Notebook on a nanobody against a lysine-rich face of a WGR domain

One tyrosine stands out on the target face studied here, because lysines surround it: an exposed aromatic ring amid positive charge. The target is a WGR domain-containing protein from Bacillaceae, and the chain shown may be only one domain of it. The binder is a nanobody. Nothing here was measured in a laboratory; the structures and the effects on binding are all computed predictions.

Target sequence: MKRFEQMELILLPIEQGLIKIYVYGFNSKGAWGRVYAELNESNISIKGYHRKKTIIKALSKLNEKLLNKADS

Starting nanobody: EVQLVESGGGLVQAGGSLRLSCAASGFTISNYDGSWYRQAPGKEREWVAAIYDDGDTEYADSVKGRFTISRDNSKNTVYLQMNSLKPEDTAVYYCNVERDKGYGRIEEYWGQGTQVTVSS

Modelled complex:
Amino acid sequence: MKRFEQMELILLPIEQGLIKIYVYGFNSKGAWGRVYAELNESNISIKGYHRKKTIIKALSKLNEKLLNKADS
Amino acid sequence: EVQLVESGGGLVQAGGSLRLSCAASGFTISNYDGSWYRQAPGKEREWVAAIYDDGDTEYADSVKGRFTISRDNSKNTVYLQMNSLKPEDTAVYYCNVERDKGYGRIEEYWGQGTQVTVSS
């Protein structure tokens, strides 16, 4: 089964660099999708079921990783 | 041995309730996201509900307000409470868990499925 023939790329510049957000899926029929977000060596991949909510959740998880890395 | 085992399916009349369980063994599900999917005869497998490792939940529009996903990490189990069941809910229900392993890699497990049949 193949669900992700197209990919959307969102670029979000911040002081630490460039966040790249790759969005797959989320068809108009309520289909699920996947978001992959990265900044430098930190990254997260999350499956979700609503596009906006999943992007926000991916960014939140990425930020958590960045804060944990900065503390070490 | 790593397993996900669904249970709780069966035959129920429309308007009734069932509770599905998805018990994991051989690994700890606390840092995995859990999901339920279903597949009716002649149709593609569709997503039903998800519960993330932080406890946040999401539901397909067709089940919102009727189904509740939950998890009990101390029992290594994900649940799906199904209320106000309709014949359209008839399907094999599959449990899925996944976690991010970094750099786009995903660790994922599926159960074998449990049949839910809703008679009118």

Residues were numbered sequentially along each chain as shown, not by an antibody scheme. The tyrosine is target Tyr49, in a loop beside His50. A strand running through Asn43, Ile44, Ser45, Ile46 and Lys47 leads up to it, and a helix carrying Lys53, Lys57, Lys61 and Lys65 follows. In the starting model, the binder's CDR2 set acids against the helix: Asp53 paired with Lys61, Asp54 with Lys57, and Asp56 with Lys53 and Lys57. Its CDR3 lay along the strand, with Glu98 near Arg34 and Lys47, and Asp100 near Lys65. Framework residues Tyr37 and Trp47 packed against target Trp32. This design was the first parent.

Trial 1 was D53S, in CDR2. Asp53 had formed a salt bridge with target Lys61. The mutation was strongly disfavored by the calculation, and the parent stayed. The variant gave no dependable pose, so Ser53's contacts could not be read. Serine is uncharged, and the likely cost was the lost attraction to Lys61.

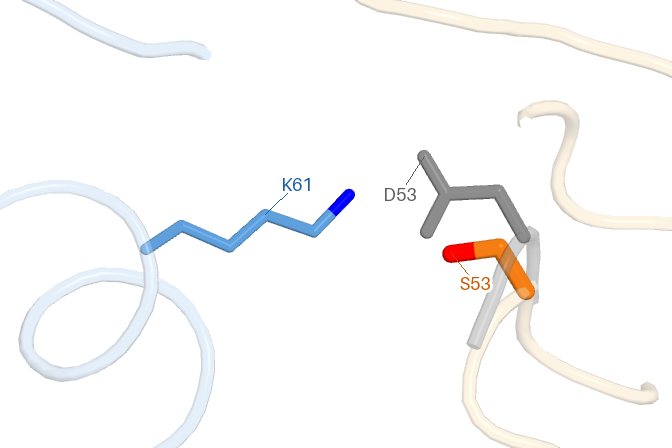
Close-up of D53S, with the old side chain in gray, the new one in orange and target Lys61 in blue. Here and below, any dashes link polar atoms that lie close in one sampled model; some don't hold up in repeat predictions, and the text doesn't count them.

Trial 2 paired T57V in CDR2 with G104Y in CDR3. Thr57 had made only slight contact with target Lys53, and Gly104 had lightly touched Tyr36 and Asn43. The pair underperformed the parent in silico and was not kept. Val57 made a backbone hydrogen bond to Lys53, and Tyr104 a hydrogen bond to Glu38, but Asp100 lost its packing on Ser45 and Tyr103 its packing on Asn43. The bulk of Tyr104 may have disturbed its neighbors, though the trial cannot separate the two mutations.

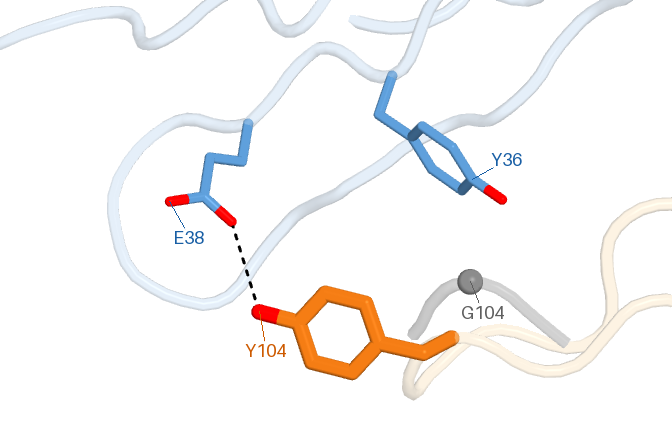
Close-up of G104Y, with target residues Tyr36 and Glu38.

Trial 3 was D56N, in CDR2. Asp56 had formed salt bridges with target Lys53 and Lys57 and packed against Lys57. The variant was predicted to bind far more weakly, so the parent was unchanged. No reliable pose emerged for Asn56. Asparagine is nearly the same size as aspartate but carries no charge, which suggests that the charge mattered here more than the shape.

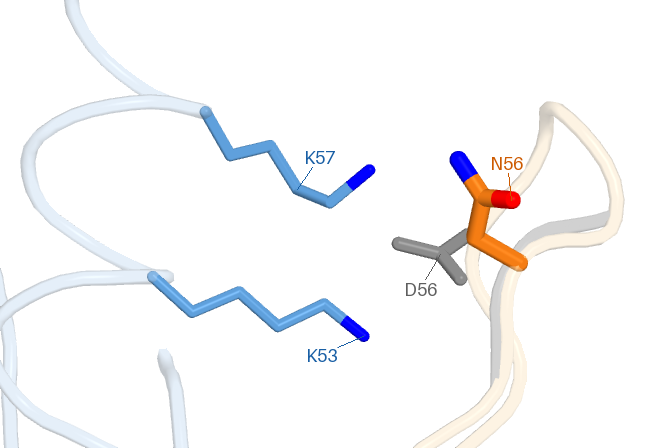
Close-up of D56N, laid onto the earlier design's pose, with target residues Lys53 and Lys57.

Trial 4 combined D100T and G102L, both in CDR3. Asp100 had packed on target Ile44 and Ser45 and paired with Lys65, while Gly102 had just grazed Asn43. Computed binding went down sharply, and the parent was retained. Thr100 packed on Asn43 and Ile44 and hydrogen-bonded to the backbone of Ser45, but it could not replace the salt bridge. Leu102 found no lasting contact. Ile106 gained packing on Ser45, whereas Glu58 lost its packing on Tyr49 and Tyr103 lost both its backbone hydrogen bond to Asn43 and its packing there. The missing charge at 100 probably contributed, but the share due to each mutation is unknown.

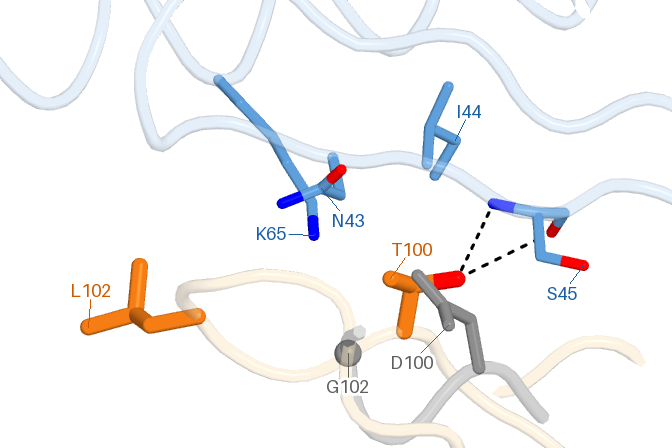
Close-up of D100T and G102L, with target residues Asn43, Ile44, Ser45 and Lys65.

Trial 5 joined D100N to G104L. The old contacts were those already described: Asp100 with Ile44, Ser45 and Lys65, and Gly104 lightly with Tyr36 and Asn43. The double mutation was predicted to be deleterious, and the parent stood. Asn100 hydrogen-bonded to Asn43 and packed on Ser45, and Leu104 packed on Tyr36, but Tyr103 no longer packed on Asn43. Asparagine cannot form the salt bridge to Lys65, a plausible part of the loss, although Leu104 may share the blame.

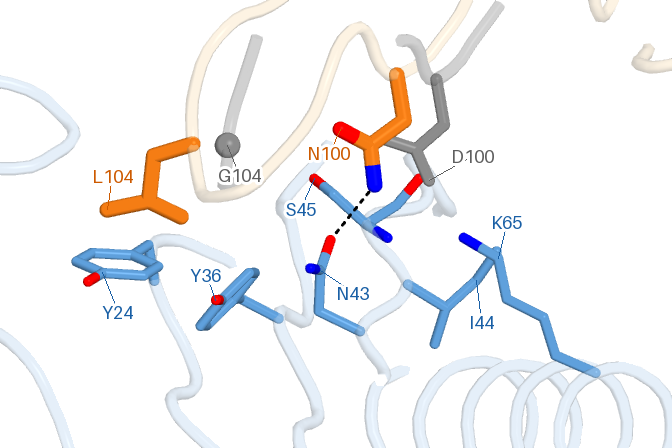
Close-up of D100N and G104L, with target residues Tyr24, Tyr36, Asn43, Ile44, Ser45 and Lys65.

Trial 6 tested G102S alone. Gly102 had only brushed target Asn43. This variant, too, was predicted to bind more weakly than the parent, which was kept. Ser102 held no steady contact with the target. Gly104 gained a backbone hydrogen bond to Asn43, while Tyr103 lost its packing on that residue. The lost packing may account for the result.

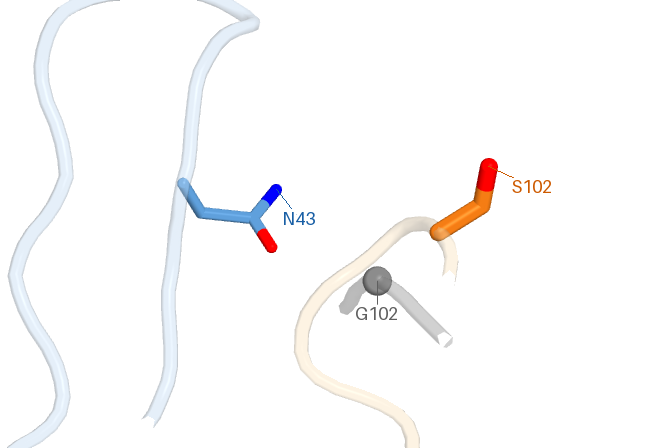
Close-up of G102S, with target residue Asn43.

Trial 7 was E58R, at the end of CDR2. Glu58 had hydrogen-bonded to the backbone of target Tyr49 and to His50, and had packed on Tyr49 and Lys53. The calculation disfavored the change heavily, leaving the parent in place. Arg58 could not be placed with confidence. Its positive charge would probably be repelled by the lysines nearby.

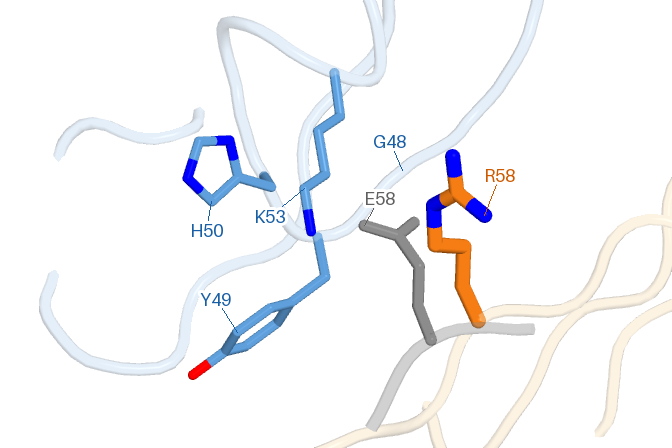
Close-up of E58R, with target residues Gly48, Tyr49, His50 and Lys53.

Trial 8 brought together Y52D in CDR2 and D100S in CDR3. Tyr52 had packed on target Ile46 and Lys57 and hydrogen-bonded to the backbone of Lys47; Asp100 had its contacts with Ile44, Ser45 and Lys65. The pair underperformed by a wide margin in silico, and the parent held. Neither new residue had a trustworthy placement. One mutation removed an aromatic ring and the other a charge, so either or both could be responsible.

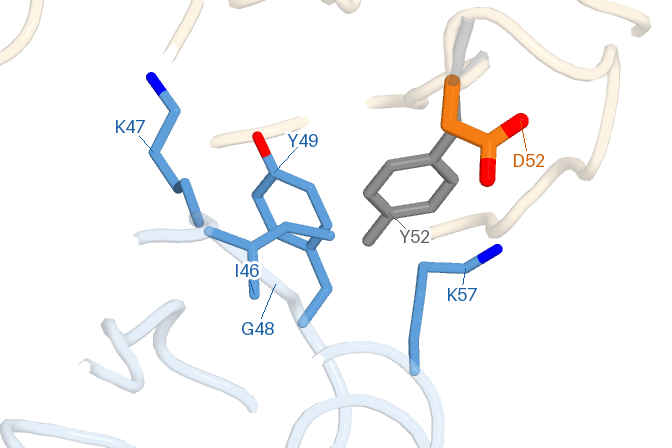
Close-up of Y52D, laid onto the earlier design's pose, with target residues Ile46, Lys47, Gly48, Tyr49 and Lys57.

Trial 9 was Y52L, a single mutation at the same tyrosine, with the same contacts at stake. It was predicted to be severely deleterious, and the parent remained. Again the model offered no pose firm enough to show new contacts. Leucine is greasy but has neither the ring nor the hydroxyl, so hydrophobicity alone seems not to be enough at 52.

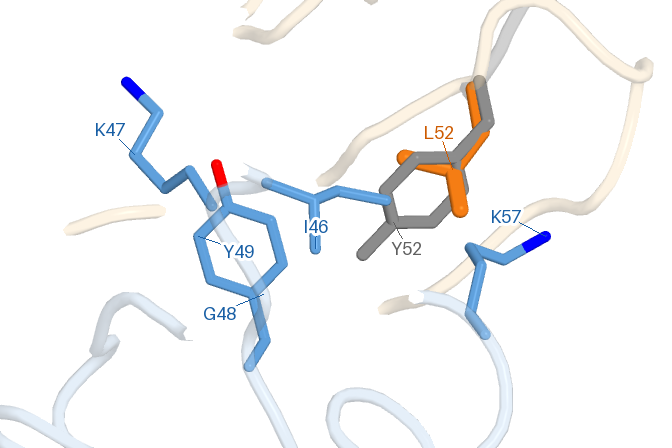
Close-up of Y52L, laid onto the earlier design's pose, with target residues Ile46, Lys47, Gly48, Tyr49 and Lys57.

Trial 10 was E58W. Glu58 still had its hydrogen bonds to the Tyr49 backbone and to His50, and its packing on Tyr49 and Lys53. The variant outperformed the parent in silico and became the new parent. Trp58 gave up those hydrogen bonds but packed across Gly48, Tyr49, Lys53, Thr54 and Lys57, while Tyr52 lost its packing on Ile46. A broad aromatic surface beside Tyr49 and the lysine side chains likely explains the gain.

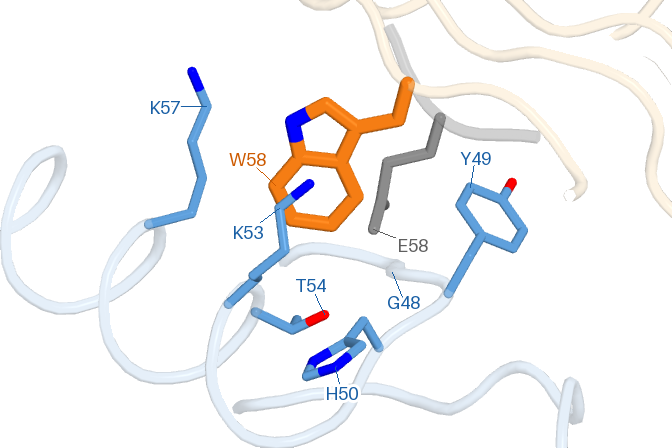
Close-up of E58W, with target residues Gly48, Tyr49, His50, Lys53, Thr54 and Lys57.

Trial 11 repeated D56N, now beside Trp58. In this parent Asp56 formed a salt bridge with Lys57 only. Computed binding again fell steeply, and the mutation was dropped. Asn56 had no confidently modelled position. The result agrees with the earlier one: the negative charge still appeared to be needed with tryptophan next to it.

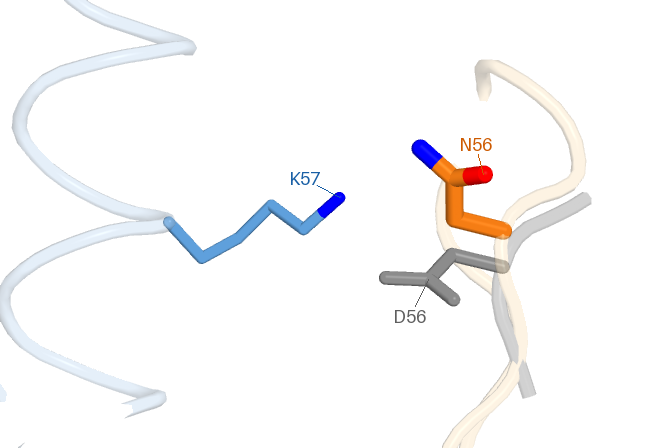
Close-up of D56N in the Trp58 background, with target residue Lys57.

Trial 12 was G104D. Gly104 made only marginal contact with target Tyr36. The mutation was predicted to be strongly deleterious, so the parent did not change. No secure pose was available, and the glycine's few contacts do not explain so large a drop. Perhaps there is little room for a side chain here.

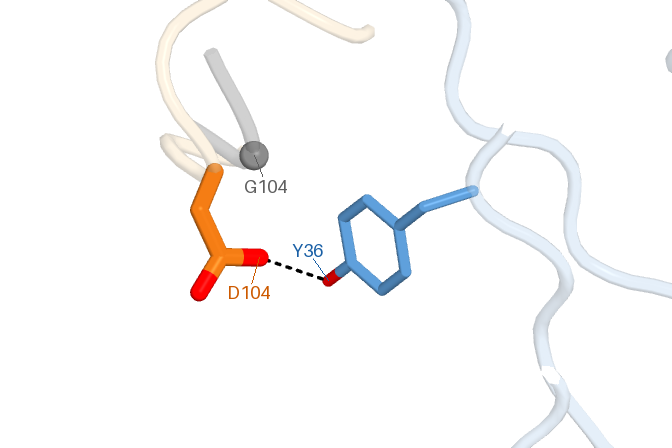
Close-up of G104D, with target residue Tyr36.

Trial 13 was G102A, at the glycine that lightly touched Asn43. It was predicted to be neutral, and the parent was kept. Ala102 touched Asn43 just as lightly, and Tyr52 regained its packing on Ile46. A single methyl group is probably small enough to leave the loop undisturbed.

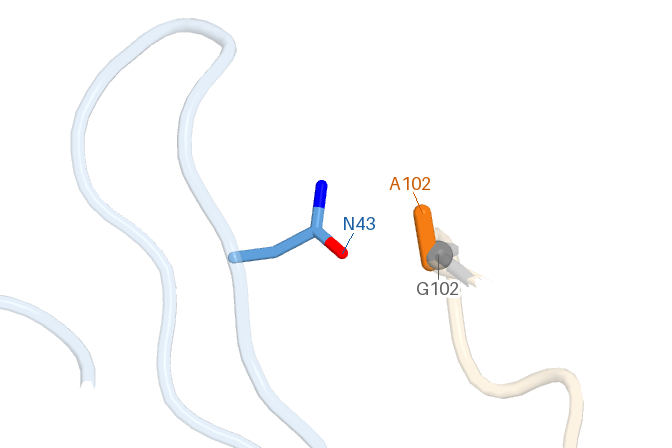
Close-up of G102A, with target residue Asn43.

Trial 14 placed proline at the same position, G102P, with the same slight contact to lose. The variant was predicted to bind much more weakly than the parent and was set aside. Pro102 had no stable contact. Tyr52 packed on Ile46, but Tyr103 lost both its backbone hydrogen bond to Asn43 and its packing there. Proline's rigidity may have pulled the neighboring residue out of place.

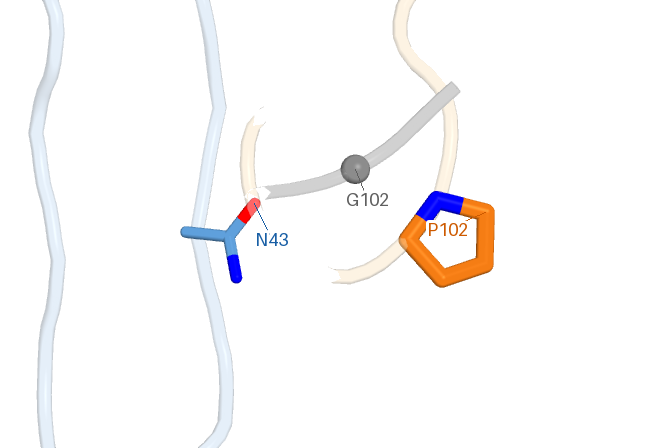
Close-up of G102P, with target residue Asn43.

Trial 15 was Y103F. Tyr103 had packed on target Asn43 and bonded to it through its own backbone. The calculation put the variant level with the parent, which stayed. Phe103 kept both contacts, and Glu108 gained a salt bridge with Lys47. The two side chains differ only by a hydroxyl, which seems to contribute little here.

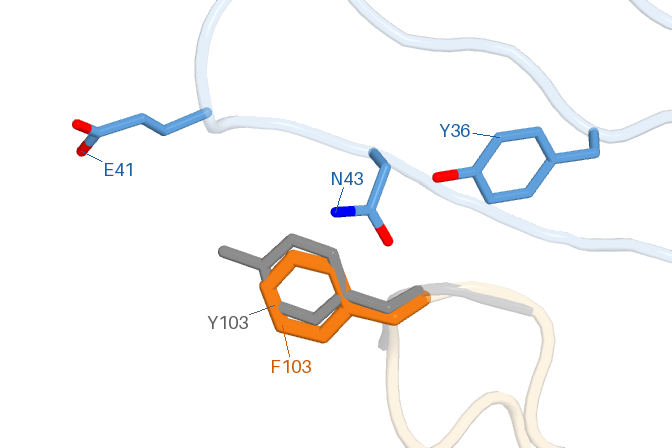
Close-up of Y103F, with target residues Tyr36, Glu41 and Asn43.

Trial 16 combined D56M and W58D. Asp56 had its salt bridge with Lys57, and Trp58 its packing across Gly48, Tyr49, Lys53, Thr54 and Lys57. The pair was greatly disfavored by the calculation, and the parent survived. Met56 still packed on Lys57. Asp58 hydrogen-bonded to His50, packed on His50 and Lys53, and formed a salt bridge with Lys53. New salt bridges joined Asp33 to Lys61 and Glu108 to Lys47, and Tyr52 packed on Ile46, while Tyr103 lost its packing on Asn43. These gains evidently did not make up for losing both the charge at 56 and the broad ring at 58, whose shares cannot be separated.

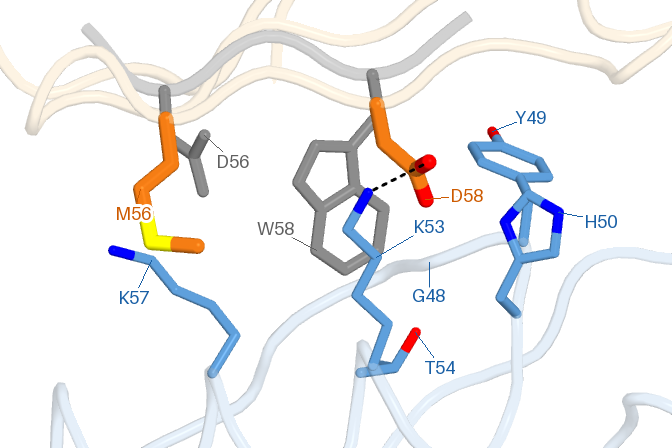
Close-up of W58D and D56M, with target residues Gly48, Tyr49, His50, Lys53, Thr54 and Lys57.

Trial 17 joined A50F in CDR2 to N96S in CDR3. Ala50 had packed on target Tyr49, and Asn96 had hydrogen-bonded to Lys47. The double mutant was predicted to bind more tightly than the parent and replaced it, with both mutations carried forward. Phe50 packed on Lys47 and Tyr49, while Ser96 made no steady contact. Trp47 gained a hydrogen bond to Tyr49, Asp56 packing on Lys57, and Trp58 packing on His50; Trp58 lost its packing on Gly48 and Thr54, and Glu98 its packing on Lys47. The larger aromatic surface at 50 is a reasonable explanation, but N96S was never tested apart from it.

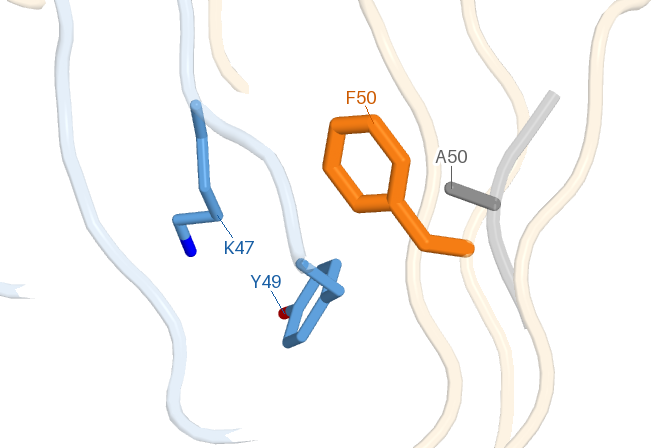
Close-up of A50F, with target residues Lys47 and Tyr49.

Trial 18 paired F50Y with D100G. Phe50 had packed on target Lys47 and Tyr49. Asp100 had packed on Ile44 and Ser45, hydrogen-bonded to the Ser45 backbone and paired with Lys65. In silico the variant fell far short of the parent, which was retained. Neither replacement could be positioned reliably. Glycine removes every side-chain contact at 100, a likely cause, but the effect of Tyr50 remains unresolved.

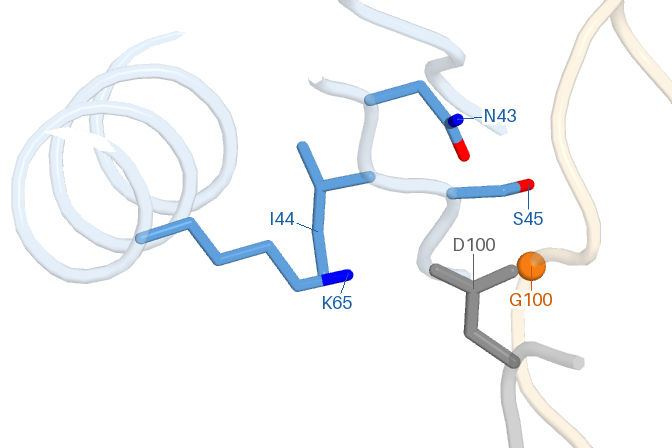
Close-up of D100G, with target residues Asn43, Ile44, Ser45 and Lys65.

Trial 19 was I106D, in CDR3. Ile106 had packed on target Arg34. The mutation was predicted to be highly deleterious, and the parent was left as it was. Asp106 did form a salt bridge with Arg34, but Asp100 lost its packing on Ile44 and its salt bridge with Lys65. The new charge pair apparently did not repay those losses.

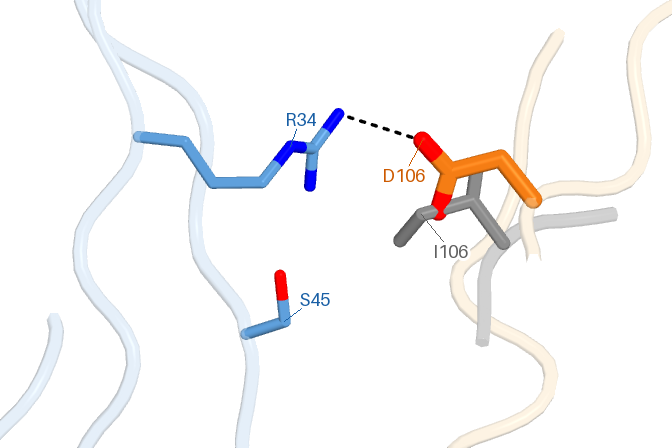
Close-up of I106D, with target residues Arg34 and Ser45.

The parent left standing, and so the best design overall, carried E58W, A50F and N96S. It was predicted to bind more tightly than the starting nanobody, with moderate confidence in its modelled interface.

Final nanobody: EVQLVESGGGLVQAGGSLRLSCAASGFTISNYDGSWYRQAPGKEREWVAFIYDDGDTWYADSVKGRFTISRDNSKNTVYLQMNSLKPEDTAVYYCSVERDKGYGRIEEYWGQGTQVTVSS

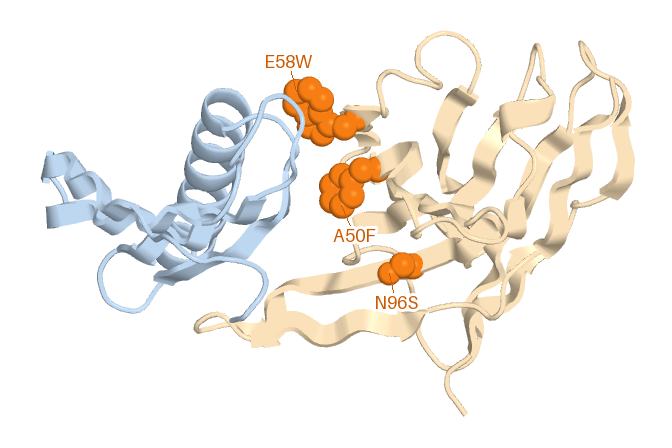
The whole final complex, with the target in pale blue, the binder in pale orange and the side chains that differ from the start as orange spheres.

Taken together, the predictions favor a binder that answers the target's lysines with well-placed acids and covers Tyr49 with aromatic rings. Aspartate at 56, facing Lys57, has the firmest support, since asparagine failed there alone in two backgrounds. Aspartate at 53, facing Lys61, is supported by one single mutation. Aspartate at 100, near Lys65, looks valuable because threonine, asparagine, serine and glycine all did worse, though always alongside another mutation. Asp54 and Glu98 also pair with basic target residues but were never varied.

Around Tyr49, the predictions favor tryptophan at 58 over glutamate and disfavor arginine; aspartate failed there only together with D56M. Phenylalanine at 50 is promising, with its credit still shared with N96S. Tyrosine should stay at 52, where leucine failed alone.

Along the strand, position 103 accepts tyrosine or phenylalanine while its backbone holds Asn43. Position 102 is best kept as glycine or alanine: serine and proline each did worse alone, and both cost Tyr103 its packing. Glycine is the safest choice at 104, and isoleucine is preferred to aspartate at 106. What to avoid, then, is positive charge facing the lysines, loss of the CDR2 acids, and bulk or rigidity in the CDR3 glycines. An added salt bridge is no guarantee of a gain if it disturbs contacts already in place.